# Design review: a minibinder against an Elysia protein disulfide-isomerase domain

Target sequence: MHSVELLTTFINERTGLNRNTDGSLQPQAGLIDEAESVLQDHMRQIIKANKENLKQVKDILLALKETTAEHHQEMLKYYMYIVDKIATTGGTDVIKEMISALDRTLFGIEEKSTRTEETLKRRRNVLQSFQQKQRDFLQAEKKQNQMDTGSPHDHHNSLPESRVTFRSQTDWTHAHSEL

Starting binder, 94 residues: SDEEDEKINKEIKKLINKYAKEFAKRLVDKNEEELKKGDVDYTEVTKELKDEIYKKLVEKGFEKERIKKLLKSMLLLIEAMLIYYVLKTLEKRQ

Predicted complex (target, then binder):
């Protein structure tokens, strides 16, 4: 590892900035390892998108505040905000819309602020990480279902609950508010 | 028509920038400490901002049903713009 990369790694570990050698943000900028683990471990509950499951996930995230470094506290609240948005809209489809909203905001703001734009880019990174976890979970679940459906005598007992929960998630994807 | 929608979208962008800045300043003036902590729910303020933009577009003579359709699809954008200007306003007041 070259000296520039070593200095960059040292700075990122001390500050949490997570920048490349050219100053651009790394894809892990804004991610909190413990919060990422909570989302990964509870992805089935999150995709179900019922309010009780999402409240449980939010309470687990809230408990992280006592052990989360000060420089991560704002982003930890953003993780809880994401869970609230899923609860409000009734599904994880809102994540794609949130990414689009952030991209359009960064393009459309008239009064630029480098520090504020970087905050939004860190939030965008968290949303992209969420999408990756969801894709990975659904892919792993699809492989499990293909294995289970190959054994028809235990068909009902081998189906994962997530299939049923995945359908109920869609009840919350419609935003019907009028102006 | 696509031409009418483009005119409305262009005006919406101007109004979002104008009124998100005004709403952000008022929010920070009243709730600076809560906003620094992230303790404010933006849902109701976002709806109020949307309603102000709707009102201004109607005053400019745009068709109500086109405005409603476009703003309904922009609620997350309006919220993101409001949050951006809240964060920027807080940055200036360090």
């Amino acid at each position: 590892m070259h000296s520039v990369e070593l200095l960059t790694t040292f700075i990122n570990e001390r500050t949490g900035l997570n920048r490349n050698t050219d100053g651009s943000l790394q894809p892990q900028a804004g991610l909190i390892d413990e919060a990422e683990s909570v989302l990964q471990d509870h992805m089935r509950q999150i995709i179900k998108a019922n309010k009780e499951n999402l409240k449980q996930v939010k309470d687990i995230l809230l408990a992280l505040k006592e052990t989360t470094a000060e420089h991560h506290q704002e982003m930890l609240k953003y993780y809880m905000y994401i869970v609230d948005k899923i609860a409000t809209t009734g599904g994880t489809d809102v994540i794609k819309e949130m990414i689009s909203a952030l991209d359009r905001t960064l393009f459309g703001i008239e009064e630029k602020s480098t520090r504020t734009e970087e905050t939004l880019k860190r939030r965008r990174n968290v949303l992209q990480s969420f999408q990756q976890k969801q894709r990975d979970f659904l892919q792993a679940e699809k492989k499990q279902n293909q294995m289970d459906t190959g054994s028809p005598h235990d068909h009902h007992n081998s189906l994962p609950e997530s299939r049923v929960t995945f359908r109920s998630q869609t009840d919350w994807t419609h935003a019907h508010s009028e102006l | 028509s696509d031409e009418e929608d483009e005119k409305i979208n262009k005006e919406i962008k101007k109004l979002i920038n104008k009124y998100a800045k005004e709403f952000a300043k008022r929010l920070v003036d009243k709730n600076e400490e809560e906003l620094k902590k992230g303790d404010v729910d933006y849902t109701e303020v976002t709806k109020e901002l949307k309603d102000e933009i709707y009102k201004k577009l109607v005053e400019k003579g745009f068709e109500k049903e086109r405005i409603k359709k476009l703003l309904k699809s922009m609620l997350l954008l309006i919220e993101a713009m409001l949050i951006y200007y809240v964060l920027k306003t807080l940055e200036k007041r360090q």

The site on this protein disulfide-isomerase domain from Elysia comprised helical surfaces between Lys77 and Arg123 and a loop from Ile109 to Ser113. The binder laid its third helix across the site, while its first helix reached the loop and target Lys77. All structures and binding effects described here were computed, not measured in a laboratory.

## The third helix and its flanking contacts

The first mutant combined K37R and A80G, and predicted binding was sharply down. Binder Lys37 had hydrogen-bonded through its backbone to target Lys77, and Ala80 had rested against target Ala101. The mutant could not be placed reliably. Glycine may have removed packing and loosened the helix, but neither mutation was tested alone.

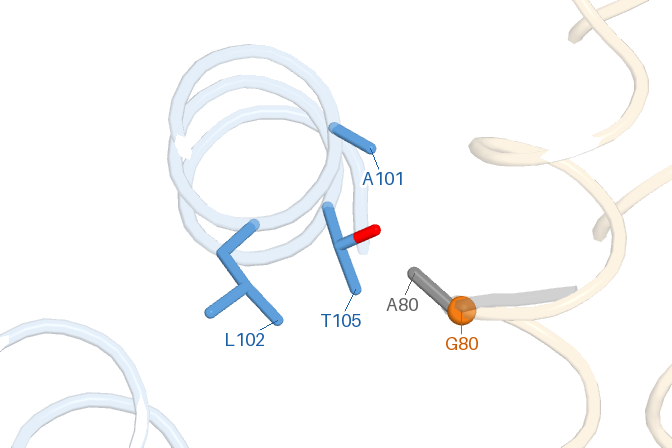
A80G overlaid on the earlier pose near target Ala101, Leu102 and Thr105, with the old side chain gray, the new residue orange and target residues blue. Here and below, any dashes link polar atoms that lie close in one sampled model; a bond that most other predictions lack is treated as absent in the text.

Carrying I67A, the binder was expected to attach far less firmly. Neither isoleucine nor alanine at this third-helix position kept a steady contact with the target. The interface did not explain the loss, although Ile67 might have supported the binder's own fold.

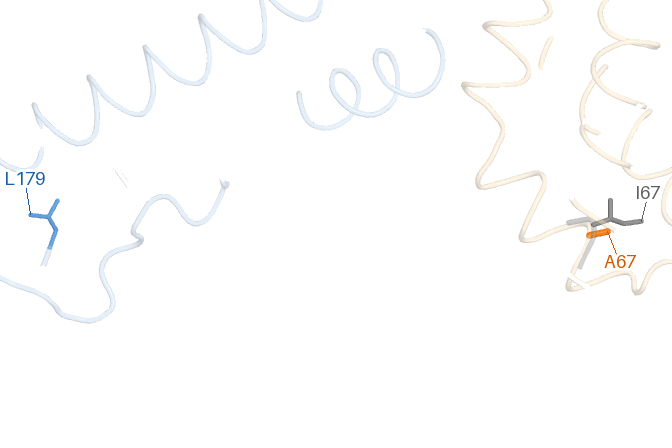
I67A, shown with target Leu179.

With M81T, the modelled complex was much less stable. Binder Met81 had lain against target Thr105 and Ile109, and no dependable arrangement emerged without it. The short, branched threonine probably could not cover the surface that a long, flexible methionine reached.

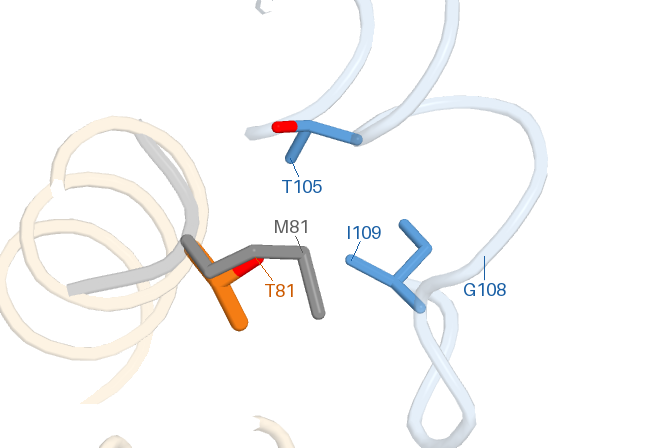
M81T overlaid on the earlier pose, with target Thr105, Gly108 and Ile109.

For K21E with E79F, the prediction was a steep fall in binding. Binder Lys21 had formed a salt bridge with target Glu111, while Glu79 had paired with target Lys85 and hydrogen-bonded to Tyr81. The mutant's placement was uncertain. Charge repulsion at position 21 or lost polar bonds at 79 could each have contributed.

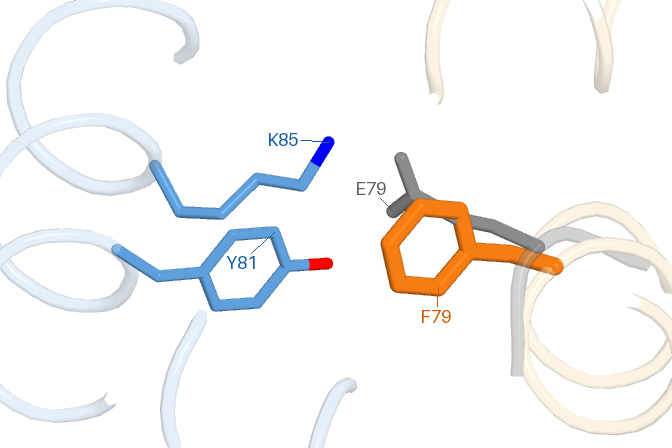
E79F overlaid on the earlier pose, with target Tyr81 and Lys85.

Bearing L76V and E79A, the binder was predicted to hold far less firmly. Its Leu76 had leaned on target Lys85 and Glu97, beside the Glu79 salt bridge. Shortening both side chains plausibly stripped this patch of packing and charge pairing together, and no reliable pose remained.

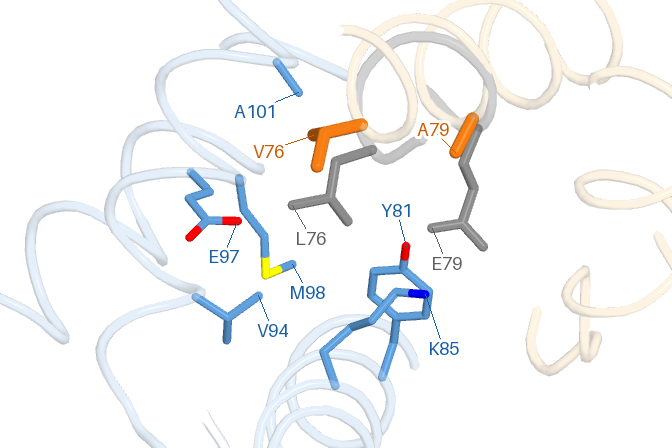
L76V and E79A overlaid on the earlier pose, with target Tyr81, Lys85, Glu97 and Met98.

Once the binder acquired K37E and A80Q, the computed complex was far less stable. Glu37 kept the backbone bond to target Lys77, Gln80 reached target Leu102 as well as Ala101, and binder Leu77 also met Ala101. However, binder Asn17 lost its hydrogen bond to the backbone of target Glu110. These modest shifts did not readily explain so large a drop.

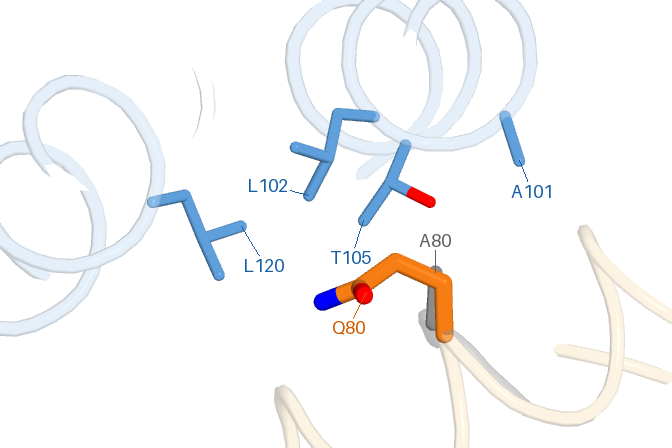
A80Q among target Ala101, Leu102, Thr105 and Leu120.

The forecast for L77M with L87Q was much weaker binding. Binder Leu77 had sat against target Arg104, and Leu87 against target Thr116. The mutant had no trustworthy pose. Leucine can cover the carbon portions of such polar residues, which a more flexible methionine or a polar glutamine may have done less well.

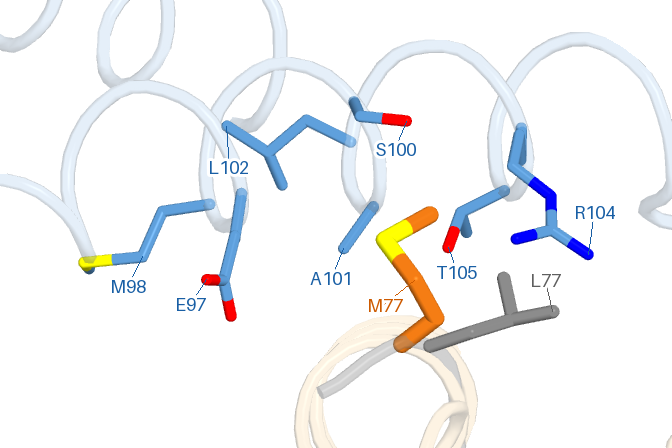
L77M overlaid on the earlier pose, with target Ala101, Arg104 and Thr105.

Carrying E79L and Y84T, the binder was expected to attach much less firmly. Its Tyr84 had contacted target Thr105, Ile109, Thr116 and Leu120 and hydrogen-bonded to the backbone of Glu111 and Ser113. Threonine lacked that reach, and leucine could not reproduce the polar bonds of Glu79. With the new pose unresolved, either loss could have mattered.

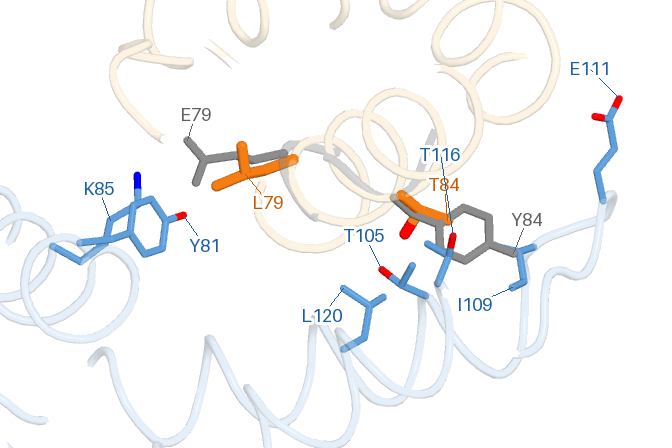
Y84T and E79L overlaid on the earlier pose, with target Tyr81, Lys85, Ile109 and Leu120.

With K37F and L76N, the predicted complex was far less stable, and its geometry was uncertain. Binder position 37 had bonded through its backbone, so placing polar asparagine where Leu76 had met target Lys85 and Glu97 was a plausible but unproven cause. The starting design remained the running best.

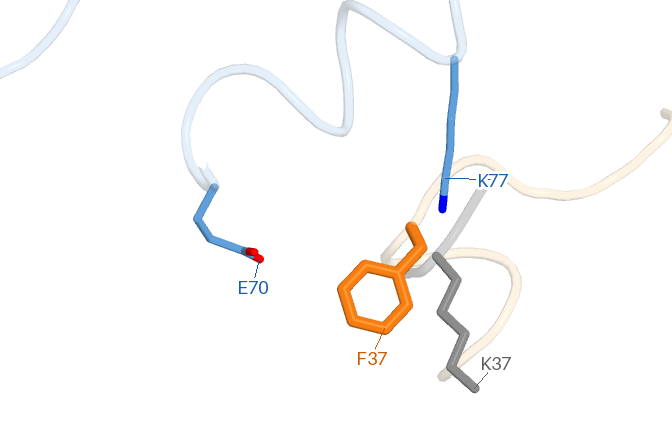
K37F overlaid on the earlier pose, with target Glu70 and Lys77.

## The target loop and the binder's C-terminal end

For Y84T with Q94D, predicted binding was up. Binder Thr84 retained contact with target Thr105, Ile109 and Leu120 but lost Thr116 and the tyrosine's hydrogen bonds. At the binder's tip, Asp94 formed a salt bridge with target Arg115, which glutamine had only grazed.

Nearby, binder Tyr85 met target Ile109 and Lys88 bonded to the loop backbone, while Asn17 lost its bond to target Glu110 and Lys21 let go of target Glu111. The new charge pair offered a possible explanation, though Q94D was not isolated. Both mutations entered the running best.

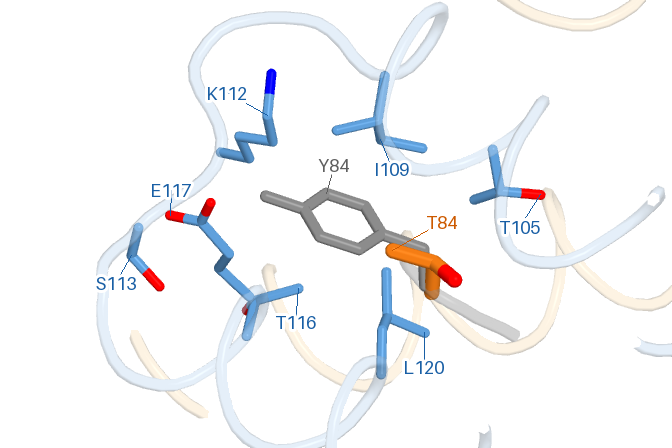
Y84T among target Thr105, Ile109, Thr116 and Leu120.

Given K72S and K88F, the binder was predicted to attach more firmly. Position 72 had no lasting target contact before or after. Binder Phe88 gave up the lysine's backbone bonds and contact with target Thr116 to lie against Glu111 and Ser113. Binder Asn17 regained its bond to target Glu110, and Lys21 its salt bridge to target Glu111. The flat ring may have suited the loop surface, but Ser72 could also have helped. Both were carried forward.

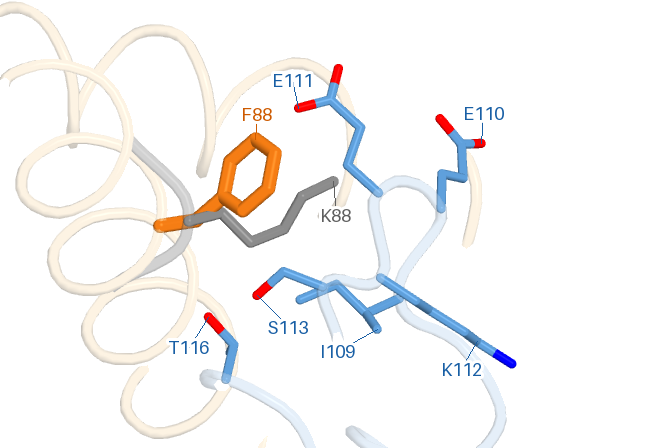
K88F beside target Glu110, Glu111, Ser113 and Thr116.

After M81R, the modelled complex was much less stable than the running best. Binder Arg81 hydrogen-bonded to target Thr105 and the Arg104 backbone but left Ile109, and binder Asn17 lost its hold on target Gly108 and Glu110. New contacts from binder Asp39 and Leu87 did not compensate. Together with M81T, this suggested a need for a long nonpolar side chain here.

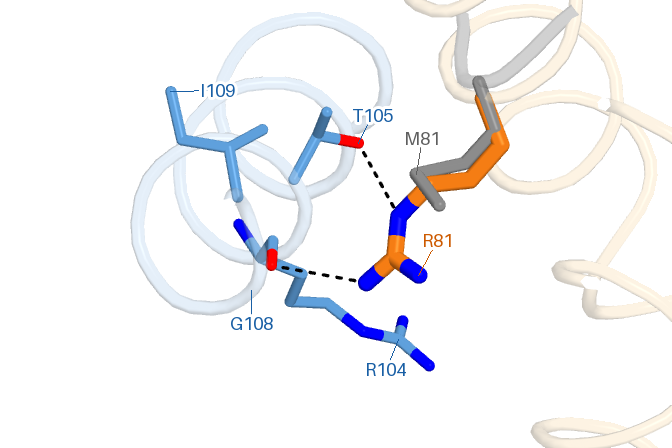
M81R with target Arg104, Thr105, Gly108 and Ile109.

The prediction for F88K with E91R was a large drop in binding, with no credible placement. Binder Glu91 had hydrogen-bonded to target Ser113 and Thr116 while touching Arg115. Lys88 removed the ring from the loop but had been accommodated earlier, so suspicion fell more on the new positive charge beside Arg115.

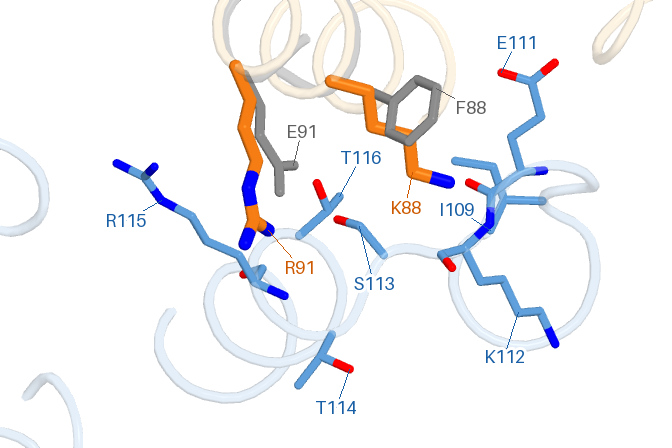
E91R and F88K overlaid on the earlier pose, with target Glu111, Ser113, Arg115 and Thr116.

## The first helix

Carrying N17R and K37R, the binder was expected to attach less firmly. Arg17 exchanged the asparagine's bonds to the backbone of target Gly108 and Glu110 for a salt bridge with Glu110, and binder Tyr85 also lost its bond to that backbone. Arg37 kept its main-chain bond to target Lys77. Although binder Asp39, Leu87 and Asp94 gained contacts, the close hydrogen bonding along the loop may have been worth more.

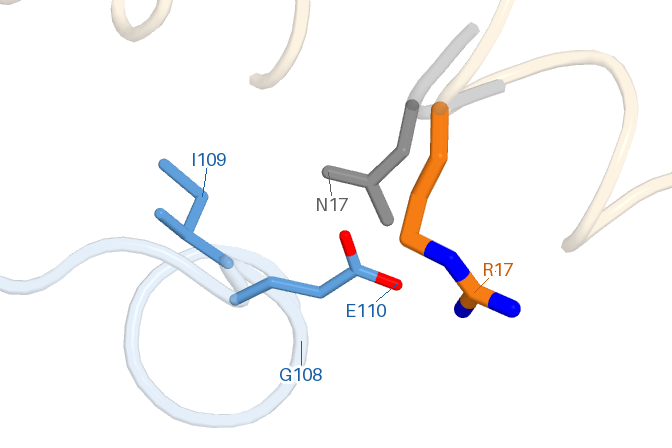
N17R beside target Gly108, Ile109 and Glu110.

## The middle of the third helix

With E79P and L87F, the computed complex was far less stable and had no well-defined pose. Proline removed the group that bonded to target Tyr81 and Lys85, and it probably distorted the helix. Binder Leu87 had only brushed target Glu74, Thr119 and Arg123, and the effect of enlarging it could not be separated.

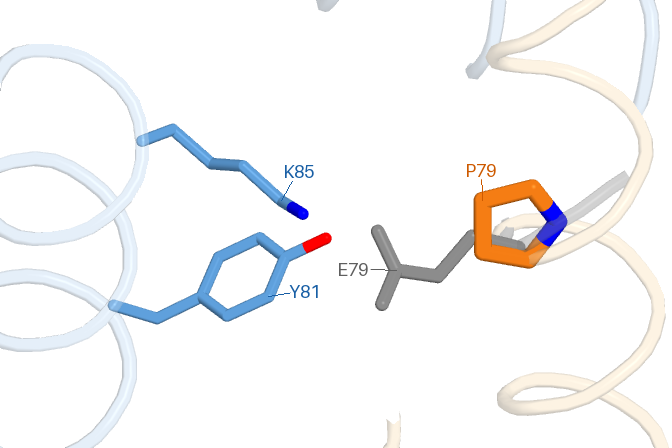
E79P overlaid on the earlier pose, with target Tyr81 and Lys85.

For Y85L, predicted binding fell steeply. Binder Tyr85 had rested on target Ile109 and hydrogen-bonded to the Glu110 backbone. The mutant adopted a different pose, with Leu85 against target His2 and Leu7. The tyrosine's combination of ring and hydroxyl apparently helped locate the binder on the loop.

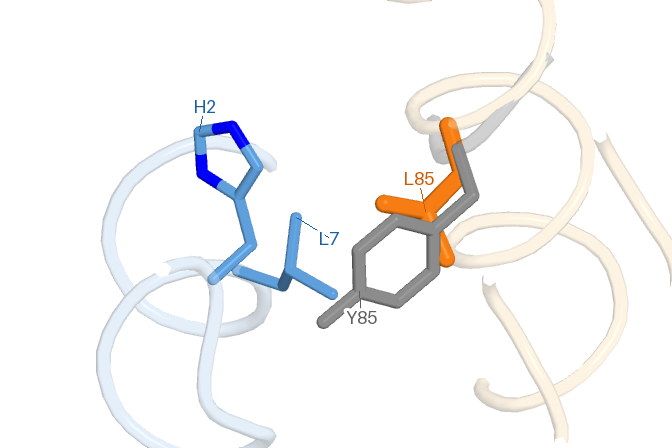
Y85L with the old binder overlaid on the new pose, beside target His2 and Leu7.

Bearing L77I and A80Q, the binder was predicted to attach about as firmly as the running best. Ile77 added target Ala101 and Thr105 to its Arg104 contact, and Gln80 extended from target Ala101 to Leu102 and Thr105, while binder Leu76 lost target Met98. Glutamine thus seemed tolerable in this setting, but the wider contact brought no clear gain. Neither mutation was kept.

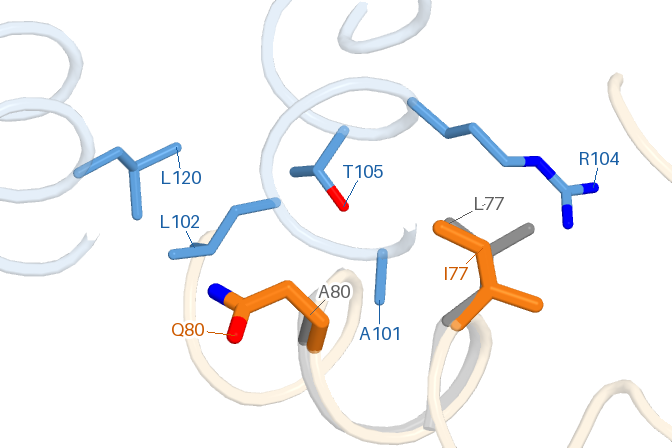
L77I and A80Q with target Ala101, Leu102, Arg104 and Thr105.

When the binder acquired T84Y, the modelled complex became more stable. Thr84 had touched target Thr105 and Ile109. The restored tyrosine also reached Thr116, Glu117 and Leu120 and hydrogen-bonded to the backbone of Glu111 and Ser113. Binder Asp39 gained a salt bridge to target Lys77, while Ile83 lost contact with target Tyr81. The reversion was kept, and it suggested that the earlier Y84T and Q94D pair had improved despite the threonine.

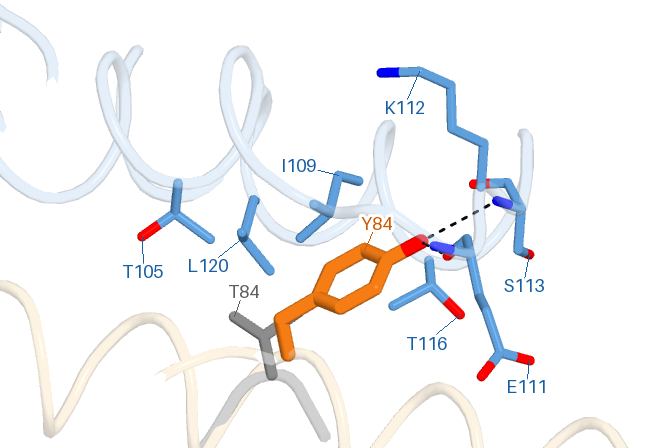
T84Y among target Thr105, Ile109, Glu111, Ser113, Thr116 and Leu120.

## The whole interface

This last mutant was the overall best. It differed from the start by K72S, K88F and Q94D, and it was predicted to bind far better, with a confidently modelled interface.

Final binder: SDEEDEKINKEIKKLINKYAKEFAKRLVDKNEEELKKGDVDYTEVTKELKDEIYKKLVEKGFEKERIKKLLSSMLLLIEAMLIYYVLFTLEKRD

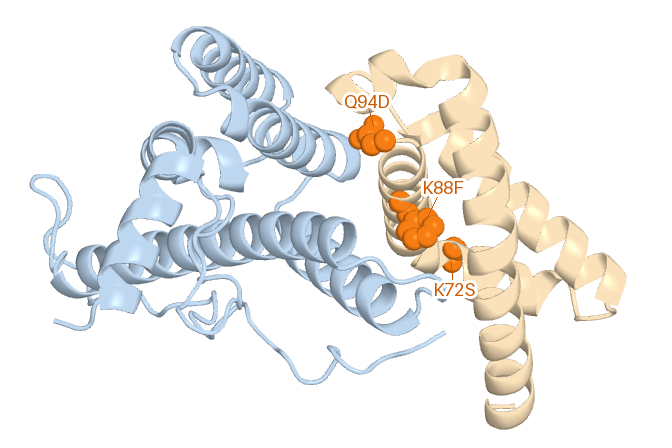
The final complex, with the target pale blue, the binder pale orange and side chains that differ from the start as orange spheres.

The predictions favored a binder that covered the target's Thr105 and Ile109 patch while hydrogen-bonding to the adjoining loop backbone. Binder Met81 supplied nonpolar reach, Tyr84 and Tyr85 supplied rings with hydroxyls, and Asn17 supplied a short amide. Phe88, introduced alongside Ser72, added a ring against the loop.

Around that center, the favored designs kept leucine at binder position 76 and matched the target's polar groups: Glu79 faced target Tyr81 and Lys85, Glu91 faced target Ser113 and Thr116, and Lys21 faced the loop's glutamates. An acid at 94 appeared useful, although its salt bridge to target Arg115 did not persist in the final model. These preferences came from paired mutations and were less certain.

The predictions argued against polar replacements at binder position 81, smaller side chains in place of Tyr84 or Tyr85, and trimming Ile67 merely because it lacked a steady target contact. More tentatively, they disfavored glycine or proline in the middle of the third helix, charge reversals at 21 and 91, and trading the loop's backbone hydrogen bonds for a salt bridge.